# A minibinder against a Burkholderia DUF4352 protein, swap by swap

The binder covered a stretch of β-strands and adjoining loops on a DUF4352 domain-containing protein from Burkholderia. This surface offered an exposed strand edge, a loop rich in aspartate, and a sheet face mixing nonpolar and aromatic side chains with serines and charged groups. The binder was a 65-residue miniprotein whose second strand paired with that edge.

Target sequence: MFLLRVAGTSRRVTRWFGRVADPLSKWAAIVAVFVGGGWAIYKYSVAGAQDWAINLSISSQVVQYHDKLGLLVVHIHAKNPLENEVNLDPKSDVYKLTIQQIPDGKPLGAVSDPDDPPAKGMFAKTINMMPTDGYTFLPKVDFDDATSVVVPLGSKLWVTASLTFEGDYVSASEVIAVPDKMASGDGH

Starting binder sequence: MDDDIFLTFRSSGPPLSDDERAIAASLVLEHRRKKGDYRPKNYLVLLEVNDEPVYVIVRVRRRRR

In silico complex, binder last:
């Protein structure tokens, strides 16, 4: 039997193969660590290293300001739901609020893009919400960034909060109908 | 070009039907194609719902992972 002849010398051959197999087994484990670690770094760098999020939402209220004008107070609610900081850099990142009047008589099927220039003669304002030194969204913290804008009473406004980080873009929008006149103060 | 995205819809009026959502989605996706701009954005779309004009916010997001 072919295998029995090999087994007849097995004490030396087995120990020799054991010595060779032990270094190969060590190298296989080392290679597996580098391949596994390299794959994780690759996935972070290429396929999924955008493990950041900012949940944006908007709330607003209108208070009387002057005849035919209201003061719109806009709150941007920004939450970092993840465990890593999000550090906005004012040189490469954007944090802004855009307010655009919606024209009357737009055709059905019209699509409005927040990056299009405002329609001529319509109210529009862009507010830079980025602090001069940048903005850090701490993990699990809710931020409330407020600003105020004088707006025409009776206008319909499309309000968009947006930011960029690492080449990605997040936004939240609301449609706000500004009353034609404010409440008279009749107990309210 | 519009790969691995999903859309959400917020109506200023009644909830949208499946057909109305499909129309809004088609309008937004065609707008993105014409612009060549495939970034996640919120768009404002004017639809007719139950014979009334309704503003719909269409949010385009990347599917994470």
């Amino acid at each position: 039997m072919f295998l029995l002849r090999v087994a007849g010398t097995s004490r030396r051959v087995t120990r020799w193969f054991g010595r060779v197999a032990d270094p190969l087994s060590k190298w296989a484990a080392i290679v597996a660590v580098f391949v596994g670690g390299g794959w994780a770094i690759y996935k972070y760098s290429v396929a999924g290293a955008q493990d950041w999020a900012i949940n944006l939402s908007i709330s607003s209220q209108v208070v009387q300001y002057h005849d035919k004008l209201g003061l719109l107070v806009v709150h941007i609610h920004a939450k970092n739901p993840l465990e890593n900081e999000v550090n906005l850099d004012p040189k490469s990142d954007v944090y802004k609020l855009t307010i655009q009047q919606i024209p009357d008589g737009k055709p059905l099927g019209a699509v409005s893009d927040p990056d299009d220039p405002p329609a001529k003669g319509m109210f529009a304002k862009t507010i830079n919400m980025m602090p001069t030194d940048g903005y850090t969204f701490l993990p699990k913290v809710d931020f409330d960034d407020a600003t105020s804008v004088v707006v025409p009473l009776g206008s319909k406004l499309w309000v968009t909060a947006s930011l960029t980080f690492e080449g990605d873009y997040v936004s939240a929008s609301e449609v706000i109908a500004v009353p034609d006149k404010m409440a008279s103060g009749d107990g309210h | 070009m519009d790969d691995d995205i999903f859309l959400t819809f917020r109506s200023s009026g009644p909830p949208l039907s499946d057909d109305e959502r499909a129309i809004a989605a088609s309008l937004v996706l065609e707008h993105r194609r014409k612009k060549g701009d495939y970034r996640p954005k919120n768009y404002l779309v004017l639809l007719e719902v139950n014979d009334e004009p309704v503003y719909v916010i269409v949010r385009v997001r990347r599917r994470r992972r």

On the target, the edge ran from G109 to S112 and the acidic loop from D113 to D116, while the sheet face included W158 and the strand from D168 to V175. Every structure and outcome here was computed, and none came from an experiment. Each mutant was made from the best design so far and compared with it.

## 1. E48W

Binder E48, in the second strand, rested against target L108. With tryptophan in its place, predicted affinity was lower.

W48 still touched L108, but the binder shifted, separating its N42 from target S173 and its I57 from target V175. The bulky ring found no new partner and may have disturbed the fit elsewhere.

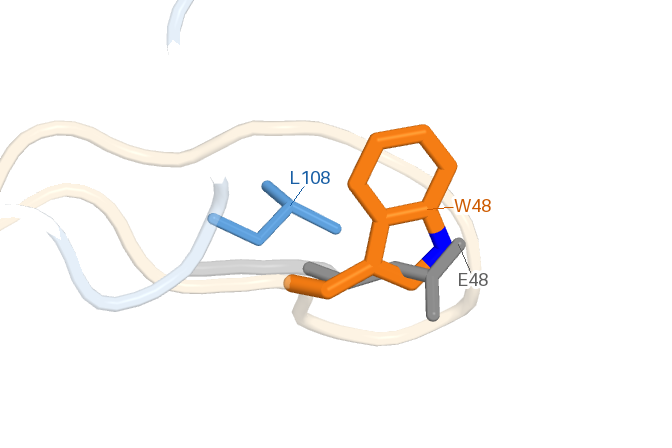
E48W beside target L108, with the old side chain in gray, the new one in orange and the target in blue. Each close-up shows one of several predicted models, with close polar atoms joined by dashes; the text goes by what most predictions agree on, which may be fewer bonds.

## 2. L44A

Binder L44, also in the second strand, lay against target I102 and W158 while its backbone hydrogen-bonded to that of S112. The swap to alanine brought a predicted loss.

A44 kept the backbone bond and the W158 contact but no longer reached I102, and binder N42 lost its backbone hydrogen bond to target S171. Leucine probably filled a nonpolar space too large for a methyl group.

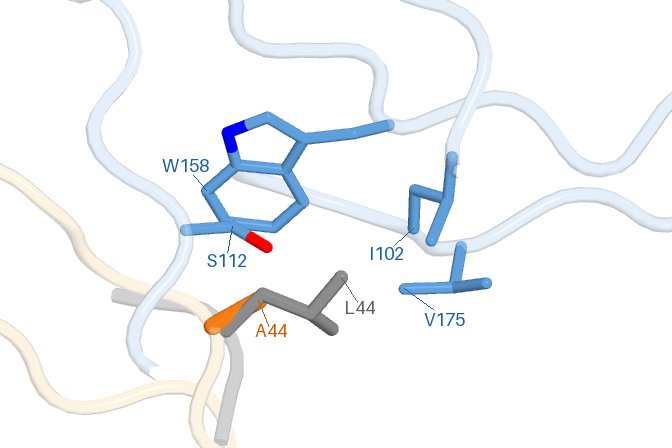
L44A with target I102, S112, W158 and V175.

## 3. I57M

In the third strand, binder I57 lay across target S173, E174 and V175. Methionine here was disfavored by the calculation.

M57 retained only S173. The binder moved, gaining some contacts elsewhere but pulling its L44 away from target I102. A flexible, unbranched chain may have covered this patch less well than the stiffer isoleucine.

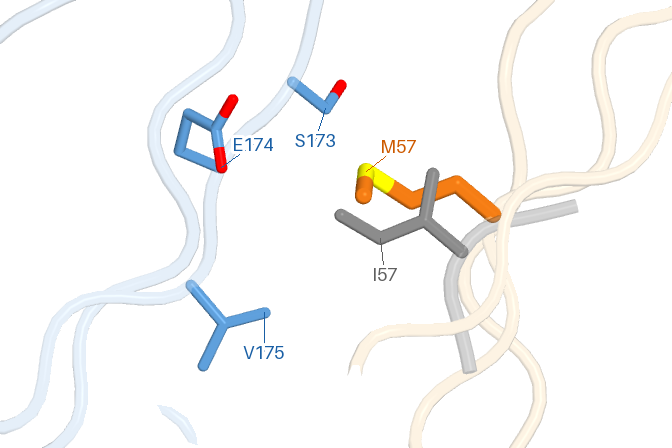
I57M with target S173, E174 and V175.

## 4. L27A

Binder L27 reached from the first helix to target G109. Shortening it to alanine was predicted to destabilize the complex.

A27 only grazed G109 and V111, and binder N42 lost its packing and backbone hydrogen bond with target S171. Glycine leaves its backbone exposed, and covering it probably required leucine's reach.

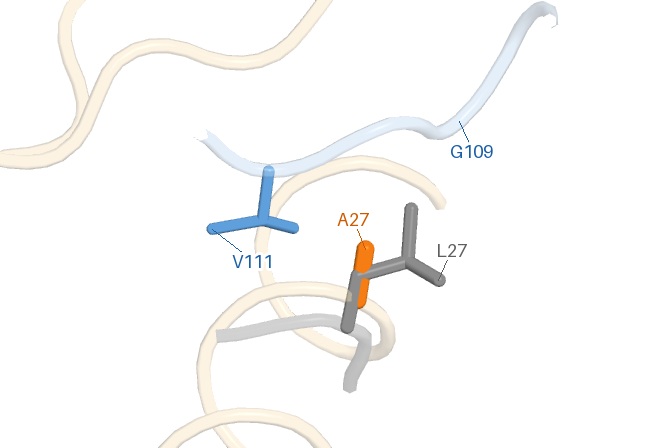
L27A with target G109 and V111.

## 5. I57F

This mutant put phenylalanine in place of binder I57, over target S173, E174 and V175. Predicted affinity was about the same, and the swap was not kept.

F57 touched the same residues, though the binder shifted. Its Y55 gained a hydrogen bond to target K156 and its P40 and L44 gained packing, while its N42 left target S173. The ring seemed an adequate substitute, with no net advantage.

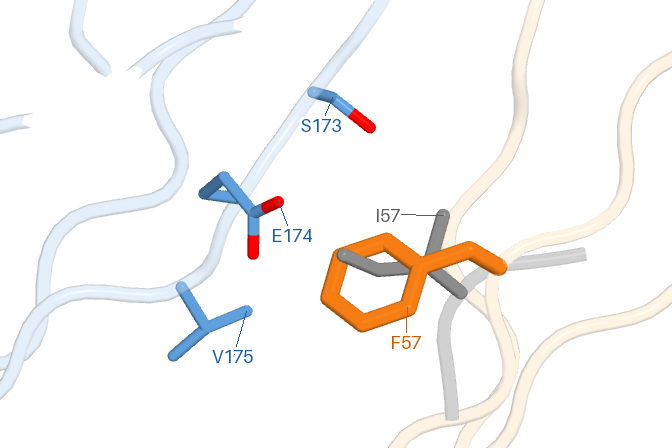
I57F with target S173, E174 and V175.

## 6. L46S

Binder L46, in the second strand, leaned on target K106 and L108 and paired through its backbone with G109 and A110. Predicted binding was weaker with serine.

S46 preserved the backbone pairing but lost the side-chain packing, and no other contact changed. This suggests that strand pairing benefited from nonpolar cover, which a small hydroxyl-bearing side chain could not supply.

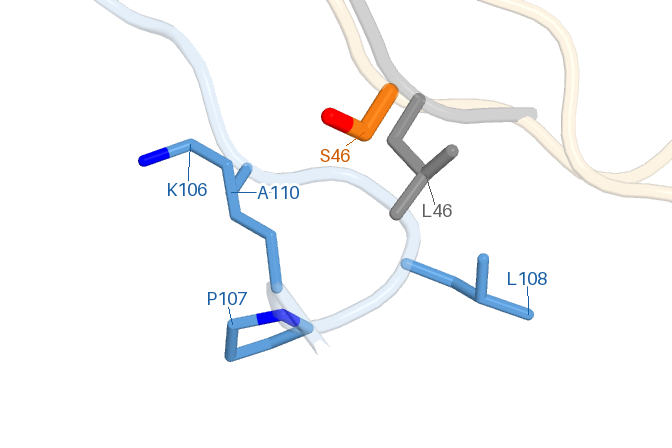
L46S with target K106, P107, L108 and A110.

## 7. P40N

Binder P40, in the loop before the second strand, only brushed target Y169. The calculation disfavored its replacement by asparagine.

N40 made only glancing contact with Y169, V170 and S171, so the contacts did not explain the loss. Proline restricts the backbone and may have helped hold the loop in shape.

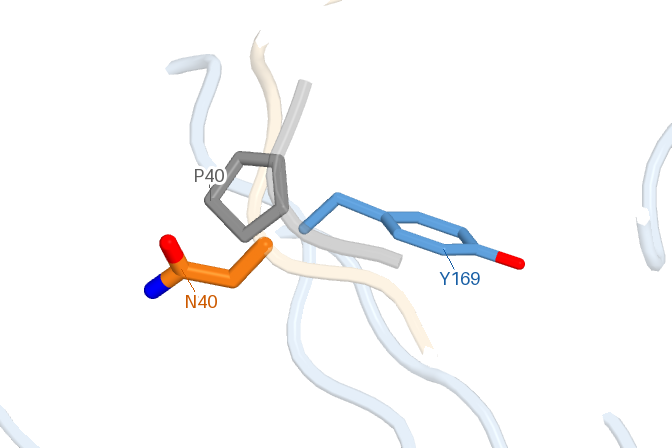
P40N beside target Y169.

## 8. I57E

Glutamate replaced binder I57, bringing a charge to the position that covered target S173, E174 and V175. The result was a predicted loss.

E57 hydrogen-bonded to S173 but gave up the packing, and the binder shifted. One polar bond probably could not repay the lost nonpolar contact, and the nearby acidic E174 may have added repulsion.

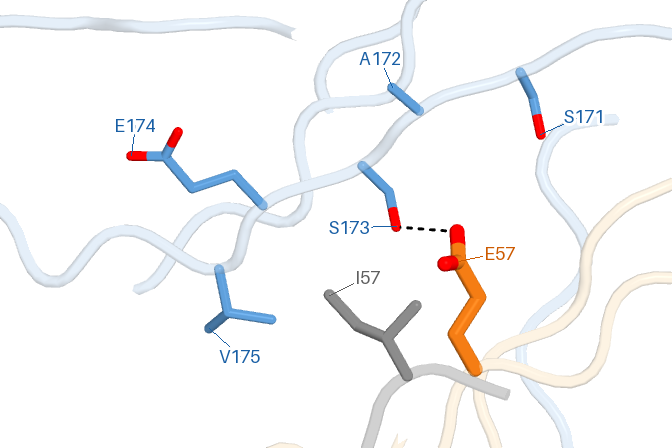
I57E with target S171, A172, S173, E174 and V175.

## 9. N42T

Binder N42, in the second strand, hydrogen-bonded to target S171 and lay along S171, A172 and S173. With threonine, predicted affinity was higher, and this mutant replaced the start as the best design so far.

The binder settled into a shifted position where T42 hydrogen-bonded to Y169 and S171, with a backbone bond to Y169 as well. Binder P40 and R59 now pressed against Y169 while K41 left it, and binder Y55 took over from I57 at target V175. Threonine's branched side chain suits a strand, and its short hydroxyl reach may have allowed a better fit around Y169.

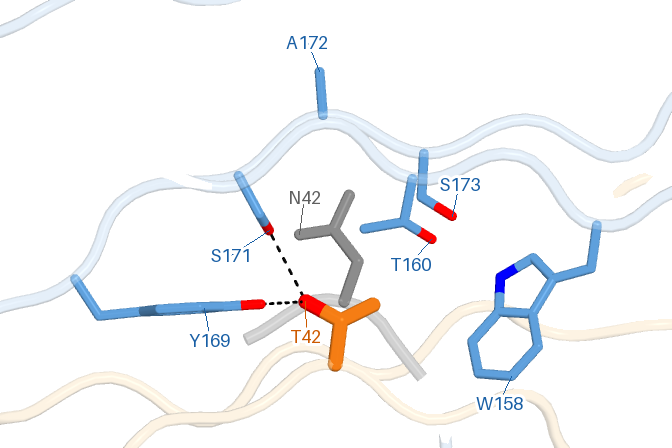
N42T with target W158, T160, Y169, S171, A172 and S173.

## 10. R59M

In the N42T design, R59 of the binder's third strand touched target Y169 and hydrogen-bonded to the backbone of S171. Methionine was predicted to stabilize the complex, and R59M was carried forward with N42T.

M59 gave up the hydrogen bond but lay along Y169, V170 and S171. Broader packing, without the cost of partly burying a charge, was the likely benefit.

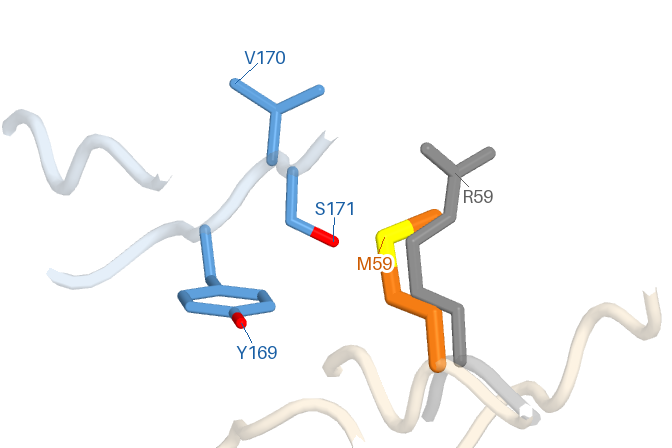
R59M with target Y169, V170 and S171.

## 11. R64P

In the design carrying both swaps, R64 in the binder's tail formed a salt bridge with target D168. Proline left predicted binding essentially unchanged and was not adopted.

P64 had no lasting contact with the target. The bridge was probably worth little, as is common for charge pairs on mobile, water-exposed tails.

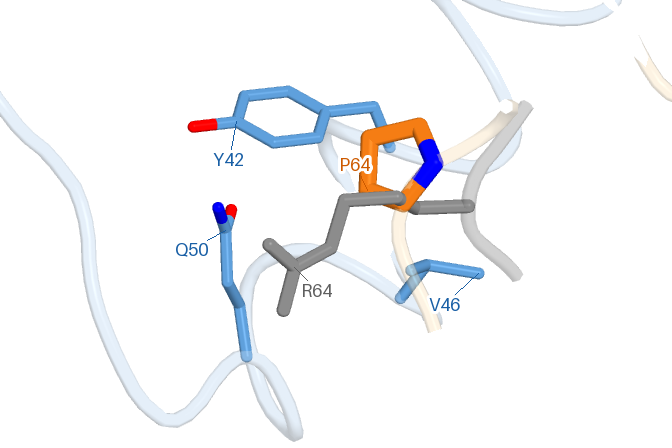
R64P, with the old binder laid onto the new pose and target Y42, V46 and Q50 drawn.

## 12. I57F

Phenylalanine was tried again at binder I57, which in the best design so far touched target S173 and E174. There was neither a clear predicted gain nor a loss, so isoleucine stayed.

F57 kept those partners and added W158 and V175, while binder R10 gained a hydrogen bond to the backbone of S173. As before, additional contacts did not add up to an advantage, perhaps because fitting the larger ring carried its own cost.

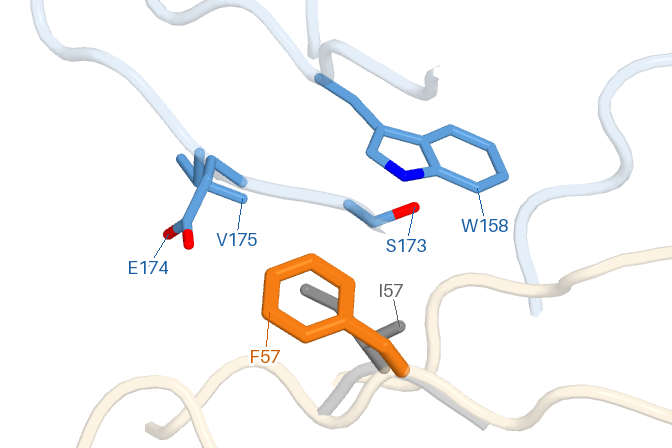
I57F with target W158, S173, E174 and V175.

## 13. R65Q

R65, the binder's terminal residue, had no persistent partner on the target. The calculation was indifferent to glutamine there, and arginine was retained.

Q65 found no partner either, so the position probably lay outside the working interface.

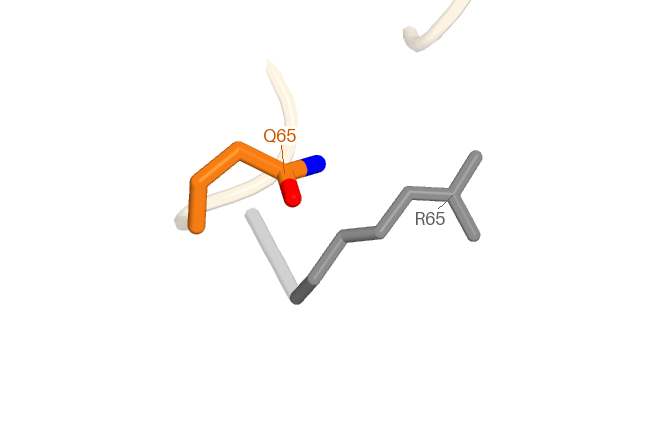
R65Q, with no target residue close enough to be drawn.

## 14. K41H

At the start of the second strand, binder K41 formed salt bridges with target D113 and D115 and rested on P114. Histidine made predicted binding weaker.

H41 hydrogen-bonded to D113 and touched D113 and P114, but the salt bridges were gone, and binder H31 also lost hold of D113. Being shorter and mostly neutral, histidine probably matched the acidic loop less well than lysine.

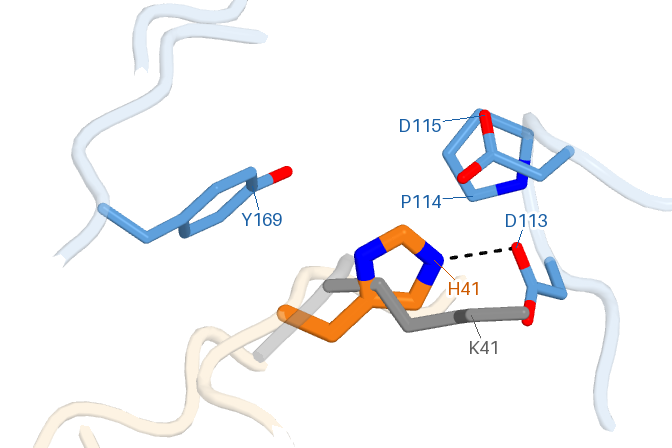
K41H with target D113, P114, D115 and Y169.

## 15. R61M

Binder R61, in the third strand, formed a salt bridge with target D168, lay against Y169 and hydrogen-bonded to its backbone. Predicted affinity held about level with methionine, and the swap was not kept.

M61 merely skimmed Y169, while binder K41 gained packing against target D115. The contacts did not explain why so much could be lost at so little cost, although the result echoed that of R64P at D168.

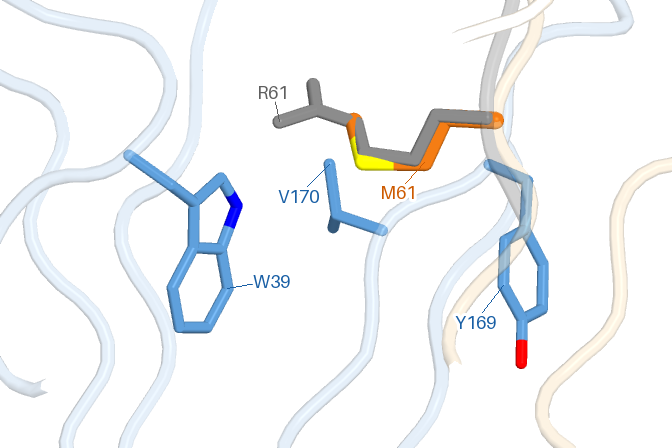
R61M, with the old binder laid onto the new pose and target W39, Y169 and V170 drawn.

## The final design

The best design overall carried N42T and R59M. Its predicted binding was far stronger than that of the start, and its interface was modelled with confidence.

Final binder sequence: MDDDIFLTFRSSGPPLSDDERAIAASLVLEHRRKKGDYRPKTYLVLLEVNDEPVYVIVMVRRRRR

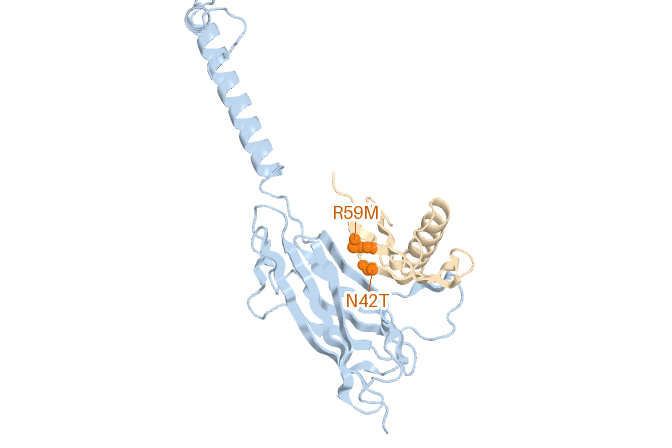
The whole final complex, with the target in pale blue, the binder in pale orange and the side chains changed by N42T and R59M as orange spheres.

## What this target wants from a binder

The predictions favored a binder strand paired with the target's G109 to S112 edge and supported by sizeable nonpolar side chains. Leucine served at binder positions 27, 44 and 46, and each replacement with a small residue gave a predicted loss, even where backbone pairing survived.

Along target Y169 to S171, the calculation preferred a compact hydrogen-bonding threonine at binder position 42 and a nonpolar methionine at 59. Position 57 accepted isoleucine or phenylalanine. At the acidic loop, it favored a positively charged lysine at binder position 41, whereas the salt bridges from binder R61 and R64 to target D168 each appeared dispensable when removed singly.

Besides trimming the leucines, the changes to avoid, by these predictions, were histidine at 41, methionine or glutamate at 57, tryptophan at 48, and asparagine in place of the proline at 40.